# Reshaping a minibinder on the sheet of ribosomal protein uS11

The surface in question is the open face of a β-sheet, with its bordering loops, on uS11, a protein of the bacterial small ribosomal subunit. Aromatic and aliphatic side chains lie exposed across it, interspersed with threonines, asparagines and basic residues. A 68-residue minibinder covers this face with two helices and the loop between them. Every structure and binding outcome described here comes from computational prediction, with nothing measured.

Target sequence: MPKANQKTTKTKNTTKPTGSKSTPQLTTSGRMYIKATFNNTLVTFTDDRGNVISWTNTGSVGFKGTRKSTPYAATTTIEEAIKKAKEKGINSIQVYVKGPGPGRDAVLRVLRNSGLDINMIADVTPIPHNGCRPKKPRRA

Starting binder sequence: SLENFLVAVRFIVDNYEGVDPEDVREHINFIGDIFIMMYRRENPGDPDAERRIERMRREVRELLRKLQ

The two are predicted to dock like this:
């Protein structure tokens, strides 16, 4: 004998779509974007879907003036960005680096000790190939 | 997705305290180039993909005007 008429559980009233986006999915993978200029290191973490997890730069961690251009400032900035990503549950990342500044080398050192699973590191700094560019005179 | 990149741009533009606007613009363009590259890779041969990319670029330009 089925008991369906009195055993209509409240779960029947809760047949929500299982794809509800009102509850954020805990995400463990993300992307790290590092712009390494001579004057700053800019780091943005996103999840795999592109939502921003953190935005960090050398000024946001307290450096000013020419101290922003140091390897120490770059390292500190990258470490702070990683800390924020770990607090959000990220444990594996893809890394994109652009620019010649001190953050370019600092990222490798910091990531090796970060405990994050590094799926990829890509340097996306374009090198123009439309012919020889004149050597930039740096006399200053 | 391209829509998520626009959300990222808005966040950065609203939170760039103390950063040279030119550095912010360069950072956003760097991230955008990667999102576009991935979008094209995920949508090969889609005739609407370039239209959606151009719309996204237009919206990014509007957001970047706030950096002044």
């Amino acid at each position: 004998m089925p008991k369906a008429n009195q055993k209509t559980t409240k779960t029947k009233n809760t047949t929500k779509p299982t794809g509800s986006k009102s509850t954020p999915q805990l995400t463990t993978s993300g992307r790290m974007y590092i712009k390494a200029t001579f004057n700053n290191t800019l780091v943005t973490f996103t999840d795999d879907r592109g939502n921003v997890i953190s935005w960090t730069n050398t000024g946001s961690v307290g450096f000013k003036g020419t101290r922003k251009s140091t390897p120490y400032a770059a390292t500190t900035t990258i470490e702070e960005a990683i800390k924020k990503a770990k607090e959000k549950g990220i444990n594996s990342i893809q890394v994109y680096v652009k620019g010649p500044g001190p953050g370019r080398d600092a990222v490798l050192r910091v990531l090796r000790n970060s405990g994050l699973d590094i799926n990829m590191i890509a340097d996306v700094t374009p090198i123009p190939h439309n012919g020889c560019r004149p050597k930039k005179p740096r006399r200053a | 997705s391209l829509e998520n990149f626009l959300v990222a741009v808005r966040f950065i533009v609203d939170n760039y305290e103390g950063v040279d606007p030119e550095d912010v613009r360069e950072h956003i363009n760097f991230i955008g180039d990667i999102f576009i590259m991935m979008y094209r890779r995920e949508n090969p041969g889609d005739p609407d993909a370039e239209r959606r990319i151009e719309r996204m670029r237009r919206e990014v330009r509007e957001l970047l005007r706030k950096l002044q």

The binder's first helix runs past target Gly50, Val52 and Trp55, while its second lies over target Tyr33, Lys35, Thr44 and Tyr96. Each variant is made from, and compared with, the baseline, meaning the best design so far.

## 1. V19L, F30M and M38Q

With V19L, F30M and M38Q, the variant ranks about level with the starting design, which remains the baseline. In the binder's loop, Leu19 keeps valine's contact with target Asn57 and adds Asn40, Leu42 and Trp55. On the second helix, Met30 covers less sheet than phenylalanine, giving up target Ile34, Lys35, Tyr96 and Val97, while Gln38 only grazes target Arg31. Gains and losses may be cancelling.

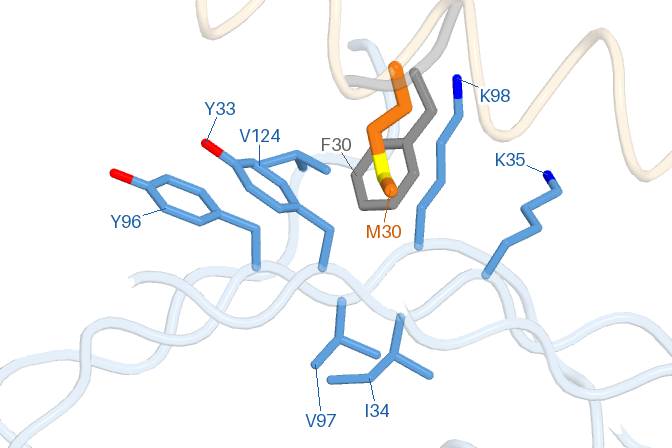
F30M, with the old side chain in gray, the new in orange, and target residues including Tyr33, Lys98 and Val124 in blue. The close-ups each come from a single predicted structure, whose polar contacts are dashed; only those that persist from model to model count as bonds in the text.

## 2. I31M

I31M raises predicted affinity and becomes the baseline. Both side chains at this second-helix position rest against target Tyr33 and Thr44, and binder Asp23 now meets target Thr37. Flexible, unbranched methionine may settle onto the sheet more easily, although its unchanged partners leave the gain largely unexplained.

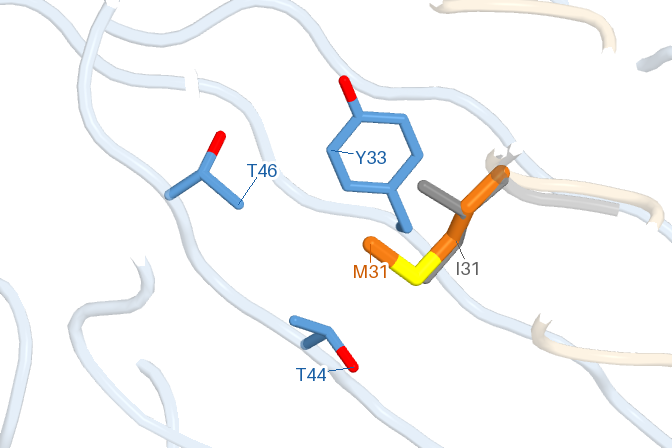
I31M beside target Tyr33, Thr44 and Thr46.

## 3. A8N and F11L

The variant carrying A8N and F11L is expected to be a far weaker binder and is dropped. Where alanine skims the surface, binder Asn8 hydrogen-bonds to the backbone of target Gly50 and Val52. Further along the first helix, Leu11 loses phenylalanine's hold on target Val52 and Trp55, and other contacts slip on both helices. The new hydrogen bonds apparently fail to compensate, but this pair cannot tell us which substitution is responsible.

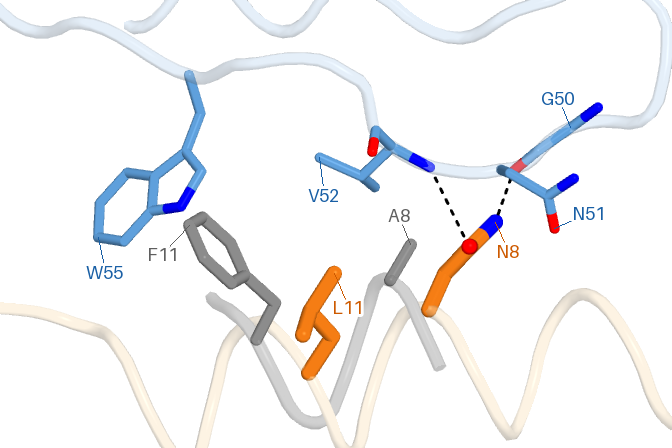
A8N and F11L with target Gly50, Asn51, Val52 and Trp55.

## 4. D23S, E26D and M38A

Together, D23S, E26D and M38A rank worse, so the baseline stands. All lie on the binder's second helix, and all shorten a side chain. Ser23 hardly reaches target Thr37, and Ala38 gives up methionine's contacts with target Arg31 and Tyr96. Asp26 keeps the salt bridge to target Lys35 and adds one to Lys98, but no longer lies against Lys35. Lost packing plausibly outweighs the extra charge pairing.

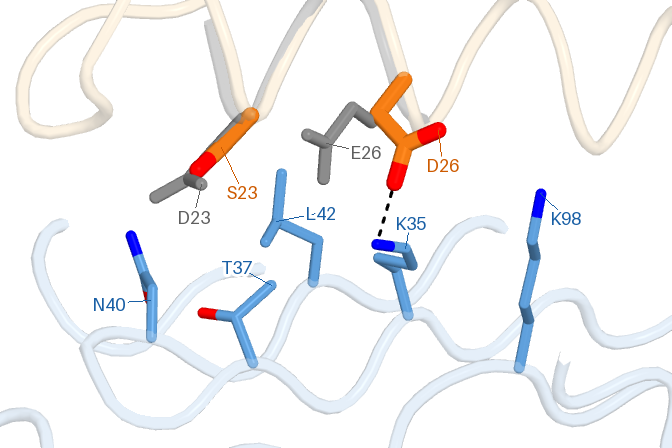
D23S and E26D near target Lys35, Thr37 and Lys98.

## 5. S1G and V19Q

Predicted affinity is lower with S1G and V19Q, and neither is kept. The binder's first residue only brushes target Arg49 either way. In the loop, Gln19 adds a hydrogen bond to target Asn57, but neighbouring Gly18 loses its backbone bond to target Lys68, and binder Asp23 shifts from target Thr37 to Asn40 and Leu42. That rearrangement may cost more than it returns.

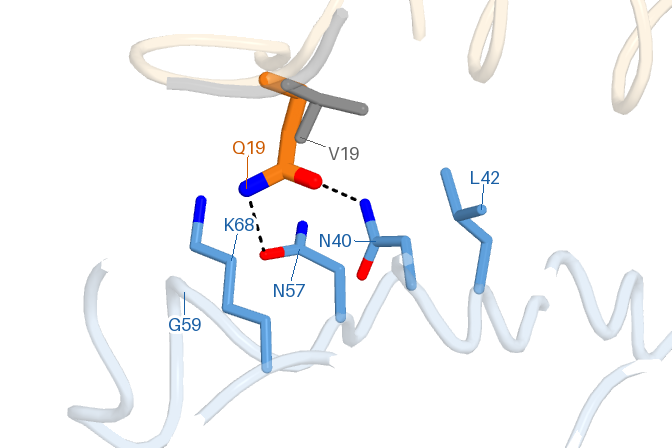
V19Q among target Asn40, Leu42, Asn57 and Lys68.

## 6. E26Q and M37K

E26Q with M37K leaves the ranking essentially unchanged, and the baseline stays. Neutral Gln26 gives up the binder's salt bridge to target Lys35, while binder position 37 makes no lasting contact as methionine or lysine. The bridge seems dispensable, as is common where water competes for the charges.

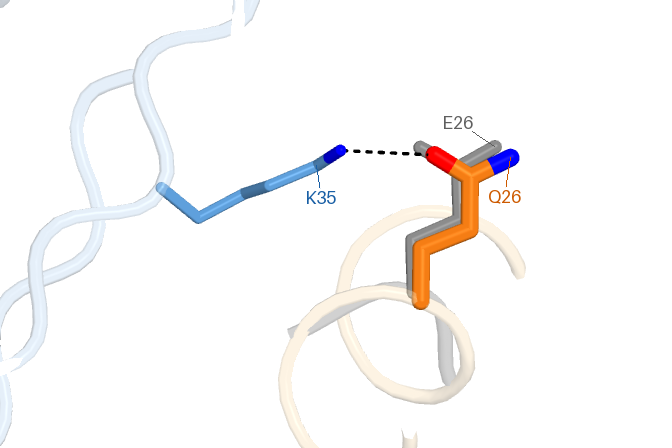
E26Q opposite target Lys35.

## 7. H27Y

H27Y is expected to give a weaker binder and is set aside. Binder His27 sits centrally among target Tyr33, Lys35, Leu42 and Trp55, hydrogen-bonded to Thr44. Tyrosine retains these partners and adds bonds to the backbone of target Tyr33 and Thr44, so the contacts do not explain the loss. Perhaps the larger ring strains a site that histidine already fills.

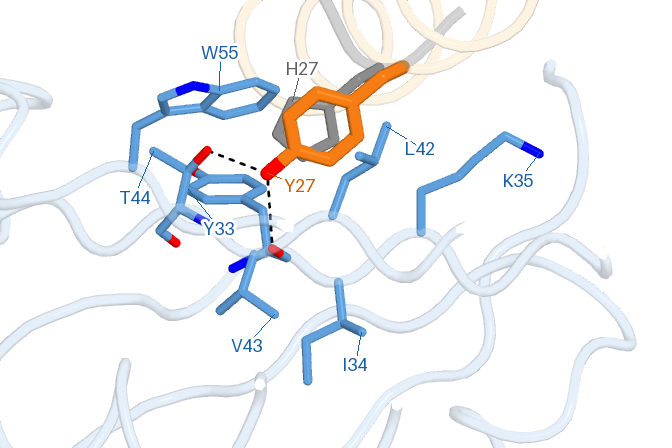
H27Y surrounded by target Tyr33, Lys35, Leu42, Thr44 and Trp55.

## 8. F11H

F11H ranks about the same as the baseline and is not adopted. Binder His11 stays against target Trp55 but lacks phenylalanine's contact with Val52. This first-helix position apparently tolerates a smaller, more polar ring.

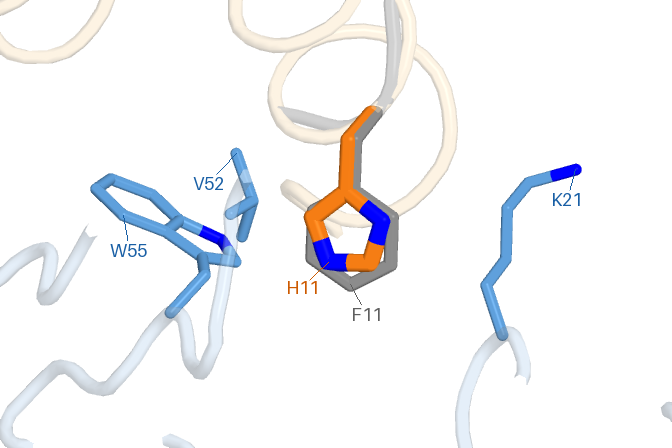
F11H, with the old binder laid onto the new pose, and target Lys21, Val52 and Trp55.

## 9. N4S

Predicted affinity holds steady with N4S, so asparagine stays. Near the start of the binder's first helix, serine still touches target Gly50 and hydrogen-bonds to Asn51, but loses the bond to the Arg49 backbone. That bond probably contributes little.

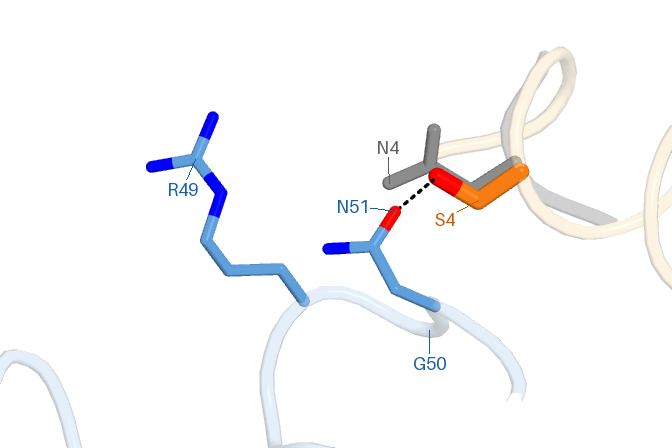
N4S beside target Arg49, Gly50 and Asn51.

## 10. F35Y

F35Y is expected to make a stronger binder and is carried forward. The ring on the binder's second helix still rests on target Tyr33 and Gly50, and its new hydroxyl reaches the Gly50 backbone. The likely advantage is a hydrogen bond from a group already held in place, with no packing sacrificed.

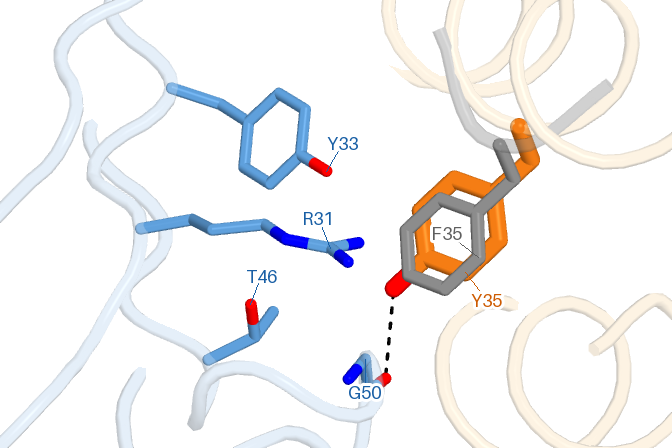
F35Y with target Arg31, Tyr33, Thr46 and Gly50.

## 11. N4P and M38R

Combining N4P and M38R ranks far better and sets a new baseline. Binder Pro4 lies against target Gly50 and Asn51 without asparagine's bond to the Arg49 backbone; proline is often comfortable in a helix's first turn. Binder Arg38 keeps methionine's contact with target Arg31 and adds hydrogen bonds to Gln94 and Tyr96, which may offset the closeness of two positive charges. Either substitution, or both, could supply the gain.

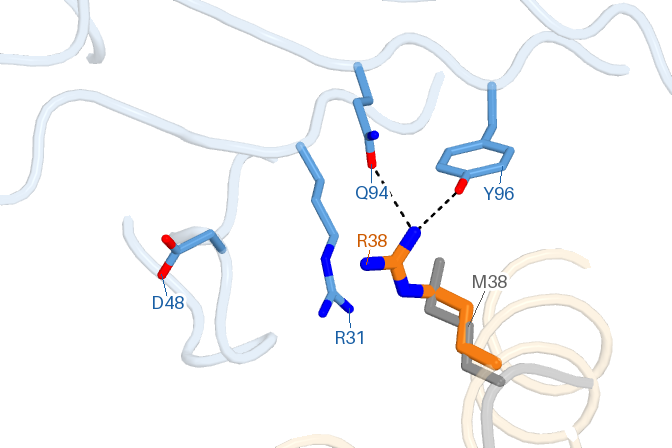
M38R among target Arg31, Asp48, Gln94 and Tyr96.

## 12. P4N and M31I

P4N and M31I restore two starting residues, and predicted affinity is far lower, so the binder keeps Pro4 and Met31. Asn4 hydrogen-bonds to target Arg49 and Asn51, and Ile31 still meets target Tyr33 and Thr44, leaving no obvious explanation in the contacts. The result agrees with methionine's advantage in variant 2, while proline's share remains uncertain.

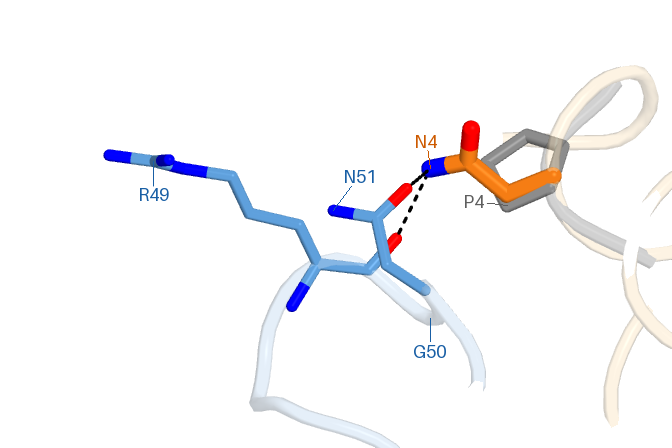
P4N next to target Arg49, Gly50 and Asn51.

## 13. F11L, Y16P and V19A

The variant with F11L, Y16P and V19A ranks better, and all three enter the baseline. Binder Leu11 touches target Val52 but leaves Trp55, and Ala19 only grazes target Asn57 and its surroundings. The loop gains elsewhere: where Tyr16 skimmed target Trp55, the backbones of binder Pro16 and Glu17 now hydrogen-bond to target Asn57, and Glu17 also bonds to target Ser60. Proline's rigidity and alanine's small size may together let the loop sit closer.

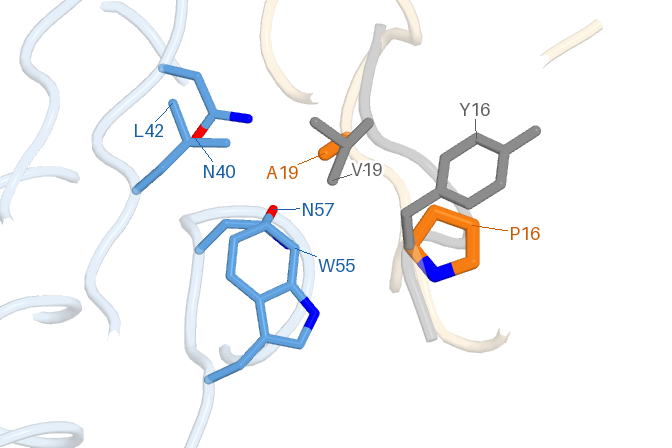
V19A and Y16P with target Asn40, Leu42, Trp55 and Asn57.

## 14. A8D

A8D lowers predicted affinity and is discarded. Binder Ala8 sits against target Val52; aspartate adds contact with Asn51 and a hydrogen bond to the Val52 backbone. Meanwhile binder Leu11 leaves target Val52, and binder Glu17 loses its bond to target Ser60. Stripping water from a carboxylate beside valine is probably costly, and the result hints that polar Asn8 contributes to the loss in variant 3.

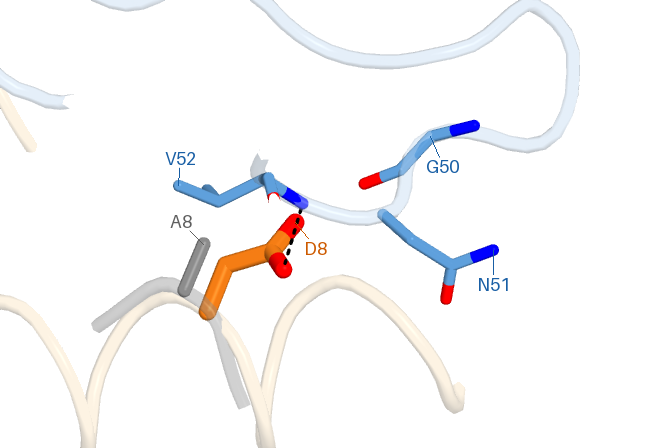
A8D facing target Gly50, Asn51 and Val52.

## 15. A8I

With A8I, the binder is expected to be about as strong as the baseline, which keeps alanine. Isoleucine contacts the same target residue, Val52. Since extra bulk is tolerated, polarity looks the likelier problem with aspartate.

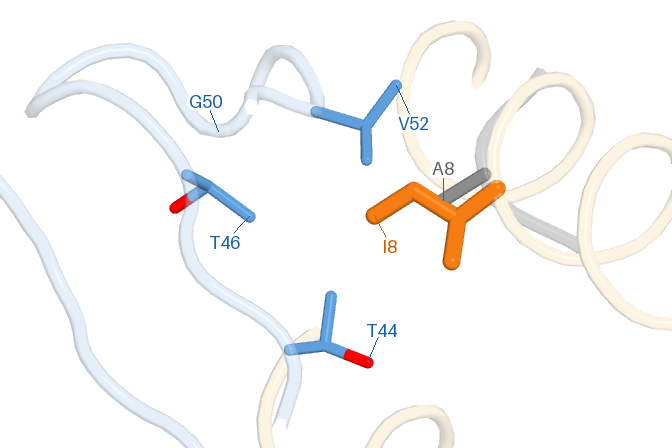
A8I near target Thr44, Thr46, Gly50 and Val52.

## 16. I34L

I34L makes no appreciable difference to the ranking and is not retained. From the binder's second helix, either isomer lies against target Tyr33 and Tyr96, suggesting that covering these rings matters more than where the side chain branches.

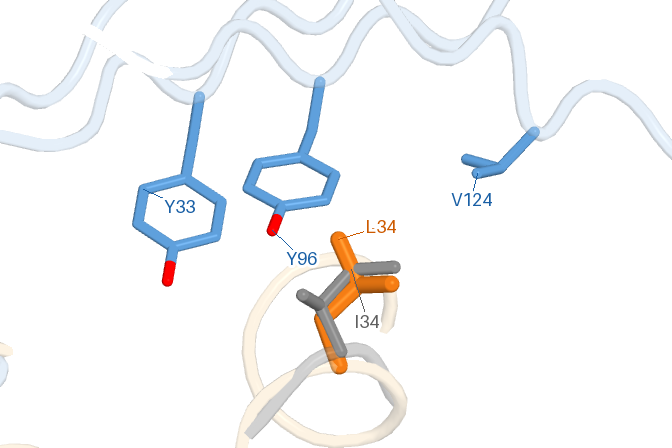
I34L with target Tyr33, Tyr96 and Val124.

## 17. R38Y

Predicted affinity is much the same with R38Y, so arginine remains. Binder Tyr38 preserves the hydrogen bonds to target Gln94 and Tyr96 and leans on Arg31 and Tyr96, while binder Met37 also reaches Tyr96. Removing the like-charge pairing brings no clear benefit, so reach and hydrogen bonding may count for more than charge here.

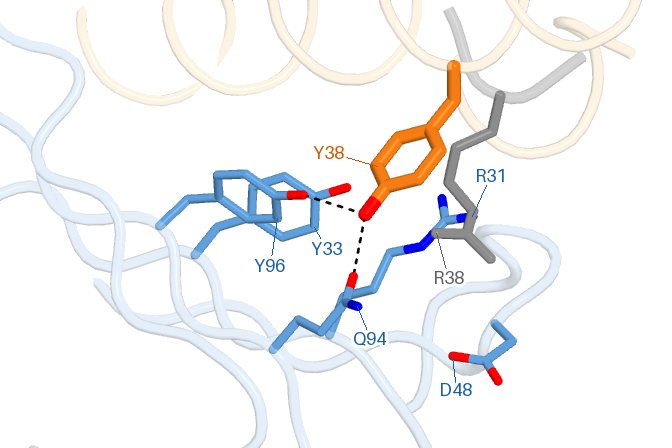
R38Y among target Arg31, Gln94 and Tyr96.

## The final design and what uS11 asks of a binder

The best design is variant 13, which ranks far better than the start and has a confidently predicted interface. It carries N4P, F11L, Y16P, V19A, I31M, F35Y and M38R.

Final binder sequence: SLEPFLVAVRLIVDNPEGADPEDVREHINFMGDIYIMRYRRENPGDPDAERRIERMRREVRELLRKLQ

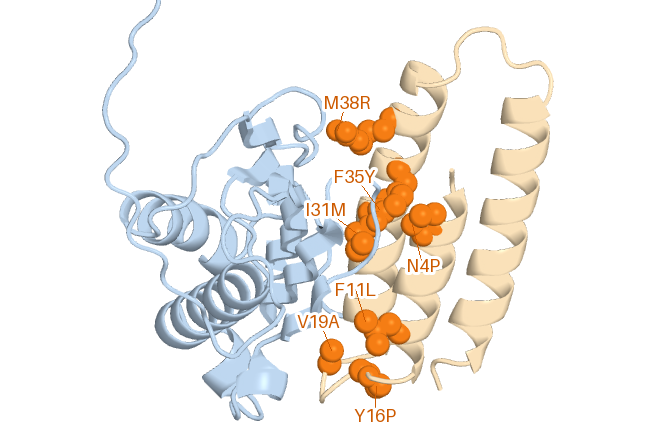
The whole final complex, with the target pale blue, the binder pale orange, and side chains that differ from the start as orange spheres.

The predictions favor a second helix that covers the sheet around target Tyr33 with binder His27, Phe30, Met31, Ile34 and Tyr35. Single substitutions support histidine over tyrosine at 27, methionine over isoleucine at 31, and tyrosine over phenylalanine at 35, while 34 accepts isoleucine or leucine. Phe30 spreads widely over the sheet, though it is never tested alone. At binder position 38, arginine and tyrosine serve about equally, both reaching target Gln94 and Tyr96.

On the binder's first helix, the predictions favor a nonpolar residue at 8 against target Val52, with more freedom at 11. Pro4 belongs to one favorable combination, and Pro16 and Ala19 to another, in which the loop backbone bonds to target Asn57.

The changes to avoid, by these predictions, are aspartate and probably asparagine at binder position 8, tyrosine at 27, and shortening 23, 26 and 38 together; Gln19 is also suspect. Several variants gain hydrogen bonds yet rank worse, so a new polar group seems most useful on this surface when it extends a side chain that already fits.